# Mutating an antibody against a Burkholderiales helix-turn-helix protein

A glutamate sits in a loop just beyond a helix, offering a negative charge to any approaching binder. It belongs to our target, a helix-turn-helix protein from Burkholderiales, possibly one domain of a larger chain. The binder is an antibody Fv. Every structure and outcome here is a computer prediction, and none is measured.

Target: MDEQRKATLVKAVGRAIAARRAEAGLSQEAVAEALGISREAVSRMETGAAVPSVVRLAELAEIFECELEALIAEASNRKLDQAQRIAEMLDGLTLEKREILMGVIRQVVSGFSKD

Starting binder: VH: QVQLTESGPGLVAPSQSLSITCTVSGFSLTSYRVHWVRQPPGKGLEWLVVIRYDGSTDYNSALKSRLSISKDNSKSQVFLKMNSLQTDDTAMYYCARRNAMDYWGQGTTLTVSS VL: DIELTQSPATLSVTPGDSVSLSCRASQSISAYLHWYQQKSHESPRLLIKYAKDSASGIPSRFSGSGSGTDFTLSINSVETEDFGMYFCQQSRSDPFTFGGGTKLEIK

Folding the sequences together gives this model.
């Protein structure tokens, strides 16, 4: 896994941590106190400046009362959920029609990227 | 608009069984844990049991032999059963969401009397 | 089991007074301490979670402090609607336990 992919993953996990903390109505200070670490350490995990261990993620999931998967699902599953929906739309199309649709998607994505 | 509502039998004879239901709305039982807590008249609160989003459970060890908890995620219902009721099981029974119990039902009174 | 000891058992005050309610744990519970208000014939209402963080919709006159074994709920300028019972609860370890309560009553 290259460094850019690692950085993207860690930032996505950090955003999931921040989102679940906000949903729980907890300050970074409250989380830090519960874990016995500094508020700055919590902030670094949320911004992607620090990589949380699997154990740390489990502790956070308990505090937030969510599944451990929820802290990694946004990083890995949002695009996968959308891809699954696209795959379901493609079911029932012939291979020829699927190829045409993929070409259209490529052109639209290219166009958005130039903006 | 998160809501929990308990329903139960009200009056039960000693040695019988209690079955009470917590019906939830505004959230999914696949995402949040639910606790049962009771309060005898004029007394404090006693935690009974939790059922988590994945169906795992933990019981108050003092009552574990008499308690069972289950849920039906699709019906948004949590079920508490307590066997071998005695008069000191008379209490208000609450269900509540989360470990910091942010939403509580209005409670259902159980009276155990002969 | 982790015992929570609340003091005083009863606190008699005049509206406008500021008060502090104490909760002491028999062993460290870190910040896993929550405060509830219960008025007569009502369900408990969460005020403060994780020692210091206000629950949604709670007036700013309620605040929490402490960590480890000693915790305090503070009410600045008590209003008539604040009279009732106050309970602390720990979620550090099973079984979860509640304190015996502090009754806040009008002097």
């Amino acid at each position: 896994m290259d460094e850019q992919r690692k950085a993207t993953l860690v930032k996505a996990v950090g955003r999931a941590i921040a989102a679940r903390r906000a949903e729980a109505g907890l300050s970074q200070e409250a989380v830090a106190e519960a874990l016995g670490i500094s508020r700055e350490a919590v902030s670094r995990m949320e911004t992607g400046a620090a990589v949380p261990s699997v154990v740390r993620l489990a502790e956070l999931a308990e505090i937030f009362e969510c599944e451990l998967e929820a802290l990694i699902a946004e990083a890995s599953n949002r695009k996968l959920d959308q891809a699954q929906r696209i795959a379901e739309m493609l079911d029932g199309l012939t291979l020829e029609k699927r190829e045409i649709l993929m070409g259209v998607i490529r052109q639209v994505v290219s166009g958005f990227s130039k903006d | 608009q998160v809501q929990l509502t308990e329903s139960g039998p009200g009056l039960v004879a000693p040695s019988q069984s209690l079955s009470i239901t917590c019906t939830v709305s505004g959230f999914s039982l696949t995402s949040y844990r639910v606790h049962w807590v009771r309060q005898p008249p004029g007394k404090g609160l006693e935690w009974l049991v939790v059922i988590r989003y994945d169906g795992s459970t933990d019981y108050n060890s003092a009552l574990k032999s008499r308690l069972s908890i289950s849920k039906d995620n699709s019906k948004s219902q949590v079920f508490l059963k307590m066997n071998s009721l005695q008069t000191d099981d008379t209490a208000m029974y609450y269900c509540a969401r989360r470990n910091a119990m942010d939403y509580w039902g209005q409670g259902t009174t159980l009276t155990v009397s002969s | 089991d982790i015992e929570l000891t609340q003091s005083p058992a009863t606190l008699s005050v005049t509206p406008g007074d500021s008060v502090s309610l104490s909760c002491r744990a028999s062993q460290s519970i870190s910040a896993y301490l929550h405060w509830y208000q219960q008025k007569s014939h009502e369900s408990p209402r969460l005020l403060i979670k994780y020692a210091k963080d206000s629950a949604s919709g709670i007036p700013s006159r309620f605040s929490g402090s402490g960590s480890g074994t000693d915790f305090t709920l503070s009410i600045n300028s008590v209003e008539t609607e604040d009279f009732g019972m106050y309970f602390c609860q720990q979620s550090r370890s099973d079984p979860f336990t509640f304190g015996g309560g502090t009754k806040l009553e009008i002097k």

Binder residues carry H: or L: for the heavy or light chain, and target residues have no prefix. Numbering is sequential along each chain, with no antibody scheme. Each design is built from, and compared with, the template: the best design so far.

That glutamate is Glu65, and it starts in salt bridges with H:Arg33 and H:Arg98. The light chain covers the Gly25–Ser27 loop and the helical residues Glu33, Ala34 and Ile63.

## Design 1: tyrosine in place of H:Asn99, glutamine in place of L:Lys49

These mutations probably leave the binder holding the target less tightly. In the template, H:Asn99 of CDR-H3 hydrogen-bonds to Glu65 through its backbone. The framework residue L:Lys49 bonds to the Ala24 backbone and rests against Gly25 and Leu26. The mutant has no reliable pose, so we cannot tell whether added bulk or lost charge matters.

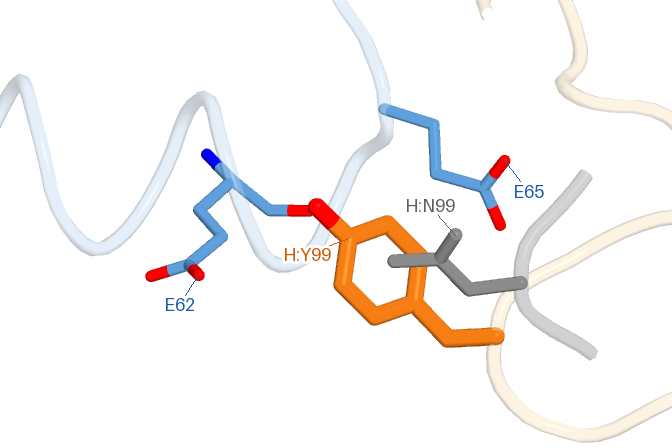
Tyrosine in place of H:Asn99 near Glu62 and Glu65, with the old side chain gray, the new one orange and target residues blue. Each close-up shows one of several predicted models, with close polar atoms joined by dashes; the text counts only contacts that most of the models share.

## Design 2: glycine in place of L:Asp53, tyrosine in place of L:Ser54

According to the prediction, this CDR-L2 pair makes the binder worse at holding the target. L:Asp53 lies against Leu26 and hydrogen-bonds to both the side chain and backbone of Ser27, while L:Ser54 has no lasting contact. Glycine cannot supply the carboxylate's bonds, a plausible cost, though the new pose is too uncertain to check.

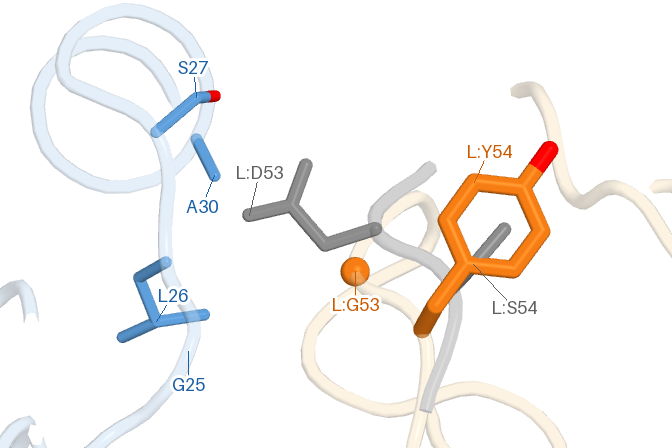
Glycine in place of L:Asp53 and tyrosine in place of L:Ser54, with Gly25, Leu26, Ser27 and Ala30.

## Design 3: lysine in place of H:Arg98, glutamate in place of L:Asp53

Once these are introduced, the modelled interaction weakens. Both preserve charge but alter geometry. Lysine lacks the flat guanidinium of H:Arg98, which pairs with Glu65 in the template, and glutamate pushes the Ser27-binding carboxylate one carbon farther out. No dependable pose emerges, but keeping the charges appears insufficient.

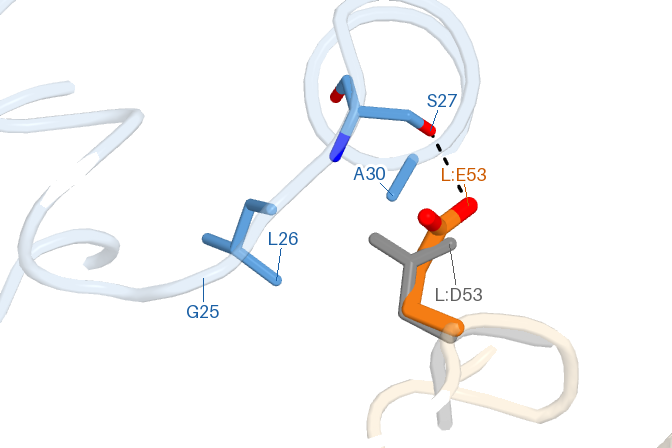
Glutamate in place of L:Asp53, with Gly25, Leu26, Ser27 and Ala30.

## Design 4: histidine in place of H:Asn99, leucine in place of L:Tyr32

Carrying these, the binder is probably weaker than the template. L:Tyr32 in CDR-L1 lies against Ala34 and Ile63, a nonpolar patch that leucine may cover less well. Histidine, meanwhile, puts a ring beside Glu65. The pose is again unresolved, and either mutation could be responsible.

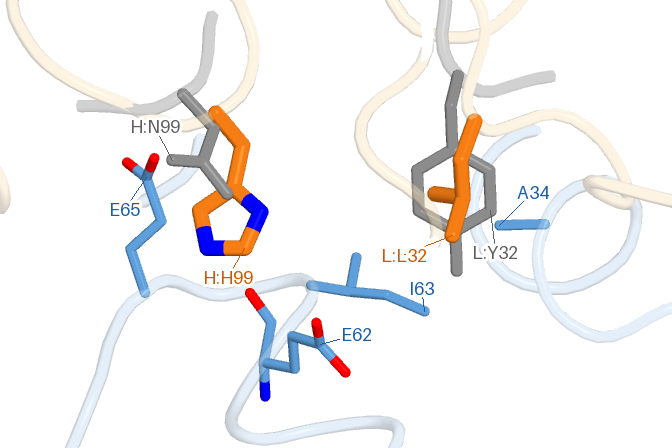
Histidine in place of H:Asn99 and leucine in place of L:Tyr32, with Ala34, Glu62, Ile63 and Glu65.

## Design 5: tyrosine in place of H:Thr30, histidine in place of L:Lys49

This pair probably leaves the binder gripping the target more tightly. L:His49 keeps lysine's contacts with Gly25 and Leu26, but its hydrogen bond goes to the backbone of Gly25 instead of Ala24. A compact polar ring may suit this loop better than a flexible chain. In CDR-H1, threonine only grazes Glu67 and tyrosine makes no stable contact, so its share is unclear. This becomes the template.

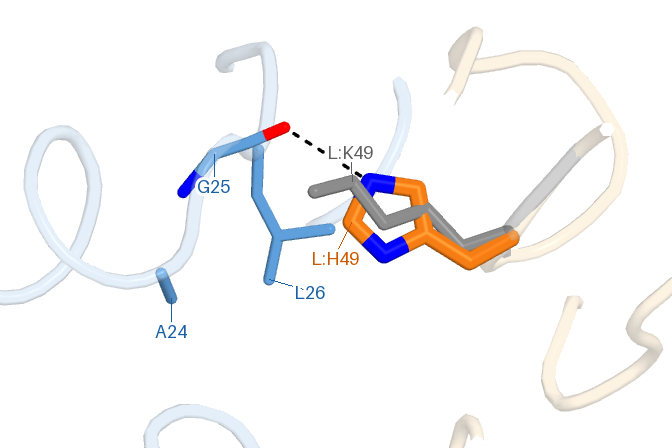
Histidine in place of L:Lys49 beside Ala24, Gly25 and Leu26, with the old binder laid onto the new pose.

## Design 6: threonine in place of H:Tyr32, tyrosine in place of H:Arg98

The prediction makes this binder far better at holding the target. H:Tyr98 rests against Glu65, giving up arginine's salt bridge and its contact with Ala24. H:Tyr32 only brushes Glu23, and threonine has no persistent partner. Elsewhere, L:Asp53 gains contact with Leu26, while H:Arg33 loses its salt bridge to Glu62 and H:Tyr53 leaves Cys66.

Exposed salt bridges can be worth little because their charges must shed water, and a ring against glutamate's carbon chain may serve better. Still, the contacts do not explain so large a gain. Both mutations are carried forward.

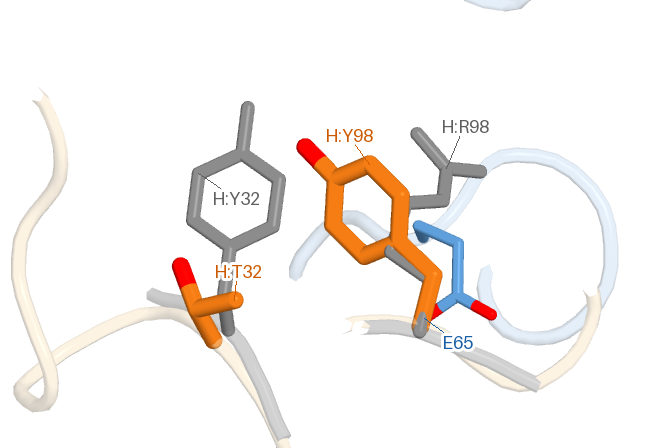
Tyrosine in place of H:Arg98 and threonine in place of H:Tyr32, with Glu65, the old binder laid onto the new pose.

## Design 7: histidine in place of H:Tyr53, asparagine in place of L:Ser30

With these introduced, the computed interaction strengthens. L:Ser30 only skims Glu33 and Ala34 in the template, whereas the longer asparagine settles against Ala34 and hydrogen-bonds to its backbone. L:Tyr50 also gains contact with Ala34. In CDR-H2, histidine retains little of tyrosine's contact with Glu67. The tighter fit around Ala34 is the likelier explanation, and both mutations enter the template.

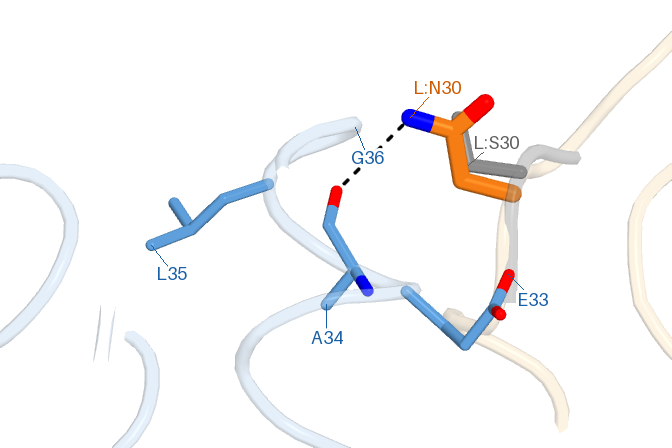
Asparagine in place of L:Ser30, with Glu33, Ala34, Leu35 and Gly36.

## Design 8: asparagine in place of H:Ser28, lysine in place of H:Tyr98

Carrying this pair, the binder is probably weaker than the template. Neither serine nor asparagine at H:28 holds a target contact. Lysine lies against Glu65, as tyrosine does, and H:Asn99 gains contact there too, but the new charge forms no salt bridge. Losing the ring without gaining an ion pair may be the cost.

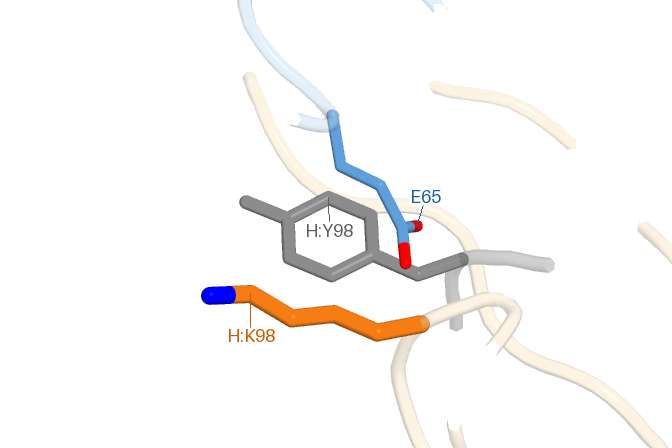
Lysine in place of H:Tyr98, beside Glu65.

## Design 9: threonine in place of H:Tyr30, glutamine in place of L:Asp53

These probably leave the binder holding on much less tightly. Glutamine keeps the contact with Leu26 and the bond to the Ser27 backbone, and reaches Ala30, but loses the bond to the serine side chain. L:His49 also loses its bond to Gly25, suggesting that the longer residue unsettles the loop's fit. Threonine gives up tyrosine's faint contacts with Glu67 and Asp91, which may contribute.

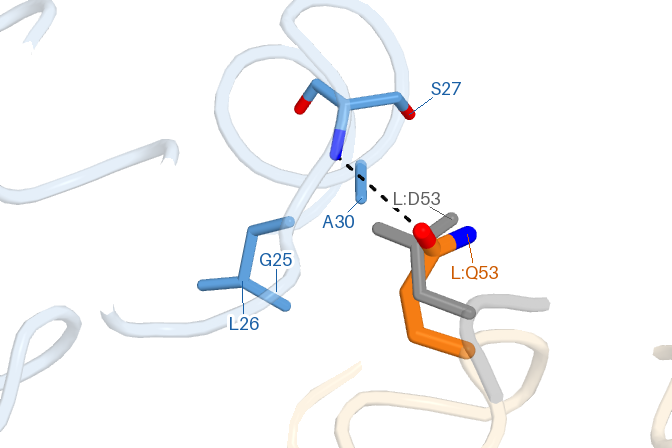
Glutamine in place of L:Asp53, with Gly25, Leu26, Ser27 and Ala30.

## Design 10: isoleucine in place of H:Ser31, phenylalanine in place of H:Tyr98

According to the prediction, these make the binder far worse at holding the target. H:31 still meets Glu67 and H:98 still meets Glu65, but the pose shifts. Each mutation removes a hydroxyl beside a carboxylate, and purely nonpolar neighbours may suit this acidic surface poorly. The contacts themselves do not account for the drop.

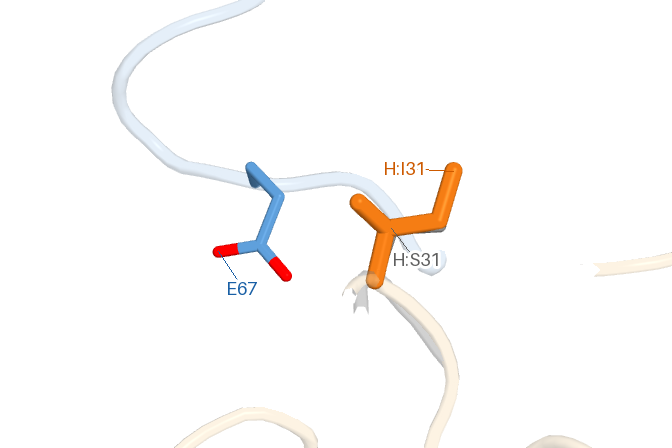
Isoleucine in place of H:Ser31 beside Glu67, with the old binder laid onto the new pose.

## Design 11: serine in place of L:Tyr32, glutamate in place of L:Asp53

Once these are in, the predicted interaction weakens sharply. Serine loses Ile63 and scarcely reaches Ala34, which L:Ala31 also leaves. Glutamate bonds to the Ser27 side chain but no longer to its backbone, and the L:His49 bond to Gly25 disappears. One residue seems too small for its patch and the other too long.

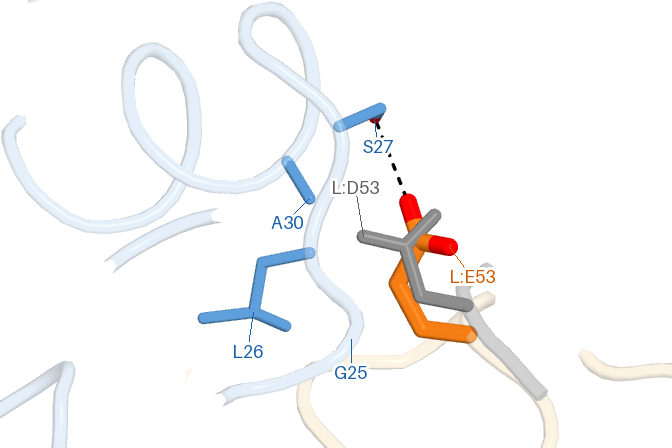
Glutamate in place of L:Asp53, with Gly25, Leu26, Ser27 and Ala30.

## Design 12: arginine in place of both H:Ser28 and H:Tyr98

With both arginines, the binder is probably weaker than the template. Unlike serine, H:Arg28 reaches the target, meeting Glu88 and Arg85, where like charges may repel. H:Arg98 and H:Asn99 lie against Glu65, but the original salt bridge from H:98 does not return. Restoring a residue need not restore its interactions.

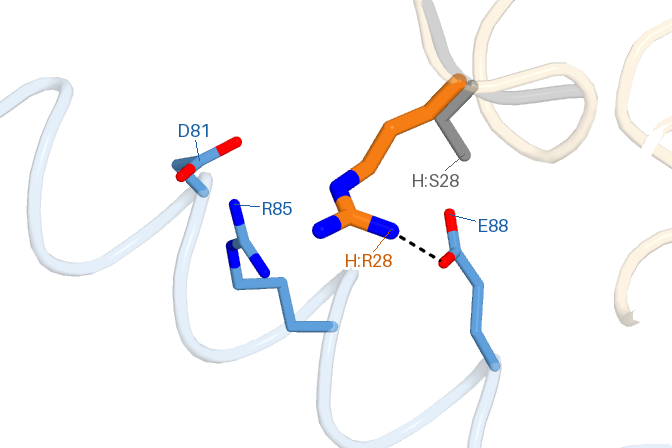
Arginine in place of H:Ser28 near Asp81, Arg85 and Glu88, with the old binder laid onto the new pose.

## Design 13: leucine in place of L:Tyr32, glutamine in place of L:Asp53

This pair probably leaves the binder with a much looser hold. Leucine keeps Ala34 but misses Ile63, glutamine makes no hydrogen bond to Ser27, and L:His49 loses Gly25 and Leu26. New polar contacts appear, from H:Arg33 and H:Asn99 to Glu62 and from L:Tyr50 to the Ile63 backbone, yet they apparently cannot compensate.

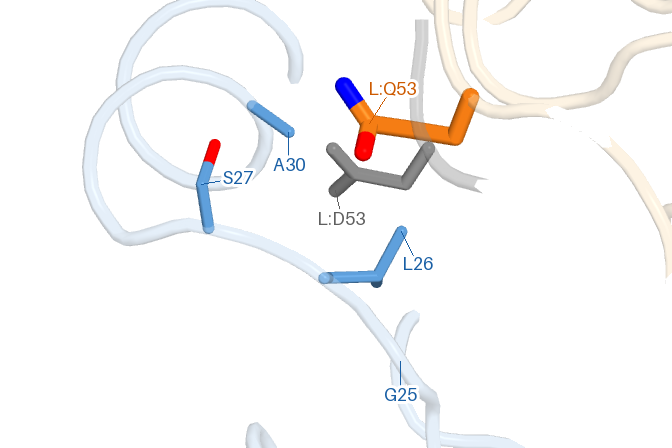
Glutamine in place of L:Asp53, with Gly25, Leu26, Ser27 and Ala30.

## Design 14: arginine in place of both H:Ser28 and L:Ala31

The prediction makes this binder far worse at holding the target. L:Ala31 sits against Glu33 and Ala34. Arginine could in principle pair with the glutamate, but may not fit where a methyl group does. H:Arg28 again risks meeting Arg85. Without a trustworthy pose, both explanations remain conjecture.

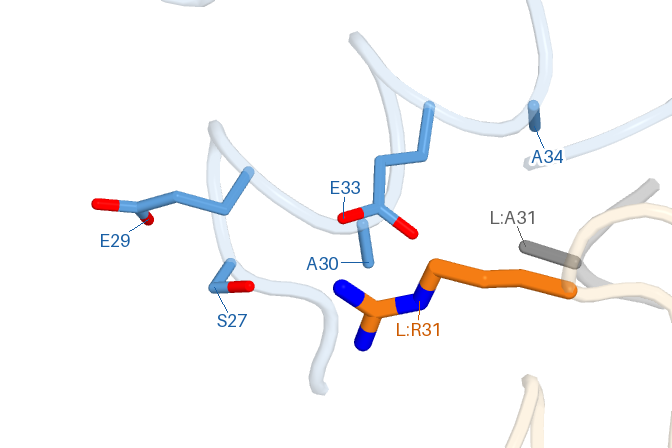
Arginine in place of L:Ala31, with Ser27, Glu29, Ala30, Glu33 and Ala34.

## Design 15: histidine in place of L:Ala31, phenylalanine in place of L:His49

With these introduced, the modelled interaction weakens greatly. Histidine is another bulky replacement for the alanine against Glu33 and Ala34. Phenylalanine offers Leu26 a ring but has no side-chain nitrogen to bond with Gly25. No clear pose is found to separate the two effects.

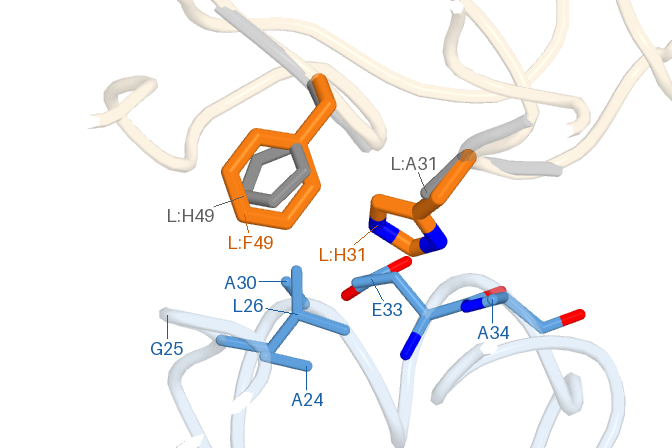
Phenylalanine in place of L:His49 and histidine in place of L:Ala31, laid onto the template's pose, with Ala24, Gly25, Leu26, Ala30, Glu33 and Ala34.

## Design 16: threonine in place of H:Tyr30, lysine in place of L:His49

Carrying these reversals of design 5, the binder is probably much weaker than the template. Lysine bonds to the Ala24 backbone instead of Gly25, and threonine only grazes Glu67. H:Arg33 regains Glu62 and L:Tyr32 bonds to the Ala34 backbone, but L:Ala31 and L:Tyr50 lose Ala34. This supports the design 5 pair without showing which member matters more.

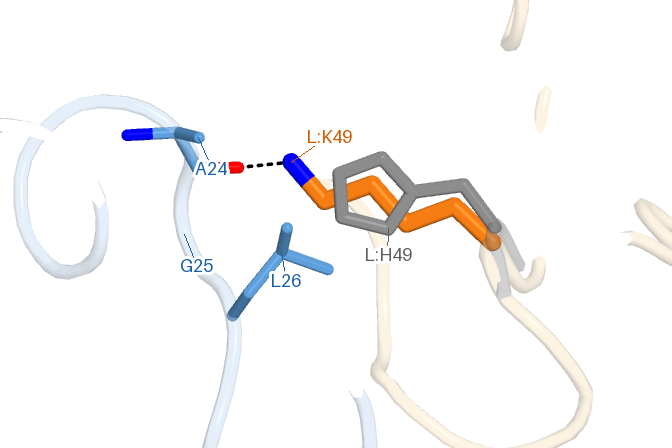
Lysine in place of L:His49, with Ala24, Gly25 and Leu26.

## The best design and what the target favors

Design 7 is the best overall, with a confidently modelled interface and far stronger predicted binding than the start. Its mutations are H:Tyr30, H:Thr32, H:His53, H:Tyr98, L:Asn30 and L:His49.

Final binder: VH: QVQLTESGPGLVAPSQSLSITCTVSGFSLYSTRVHWVRQPPGKGLEWLVVIRHDGSTDYNSALKSRLSISKDNSKSQVFLKMNSLQTDDTAMYYCARYNAMDYWGQGTTLTVSS VL: DIELTQSPATLSVTPGDSVSLSCRASQSINAYLHWYQQKSHESPRLLIHYAKDSASGIPSRFSGSGSGTDFTLSINSVETEDFGMYFCQQSRSDPFTFGGGTKLEIK

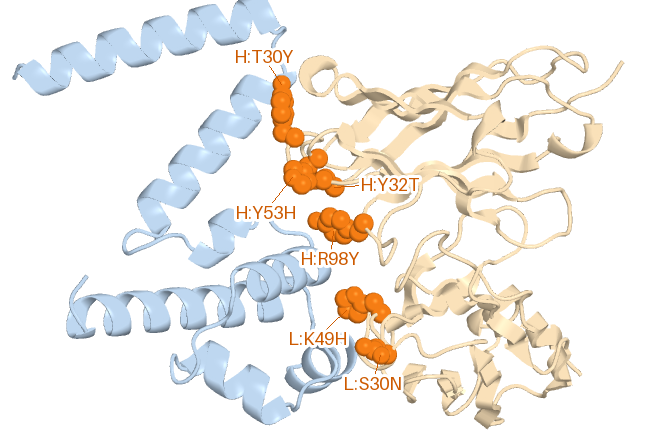
The whole final complex, with the target pale blue, the binder pale orange and side chains that differ from the start as orange spheres.

Because mutations come in pairs, preferences at single positions are inferences. At the Gly25–Ser27 loop, the predictions favor short or compact polar side chains: aspartate at L:53, bonding to Ser27's side chain and backbone, and histidine at L:49, bonding to Gly25 while covering Leu26.

Around Ala34 and Ile63, they favor tyrosine at L:32, a small residue at L:31 and asparagine at L:30, alongside the untested L:Tyr50. At the acidic loop, they favor tyrosine at H:98 against Glu65, with H:Arg33 supplying the salt bridge, asparagine retained at H:99 and serine at H:31 beside Glu67.

The predictions argue against lengthening or removing the L:53 side chain, shrinking L:32, enlarging L:31, stripping hydroxyls from beside the glutamates, or putting positive charge at H:28 or H:98. Although the site is acidic, close fit and well-placed hydrogen bonds appear to count for more than added positive charge.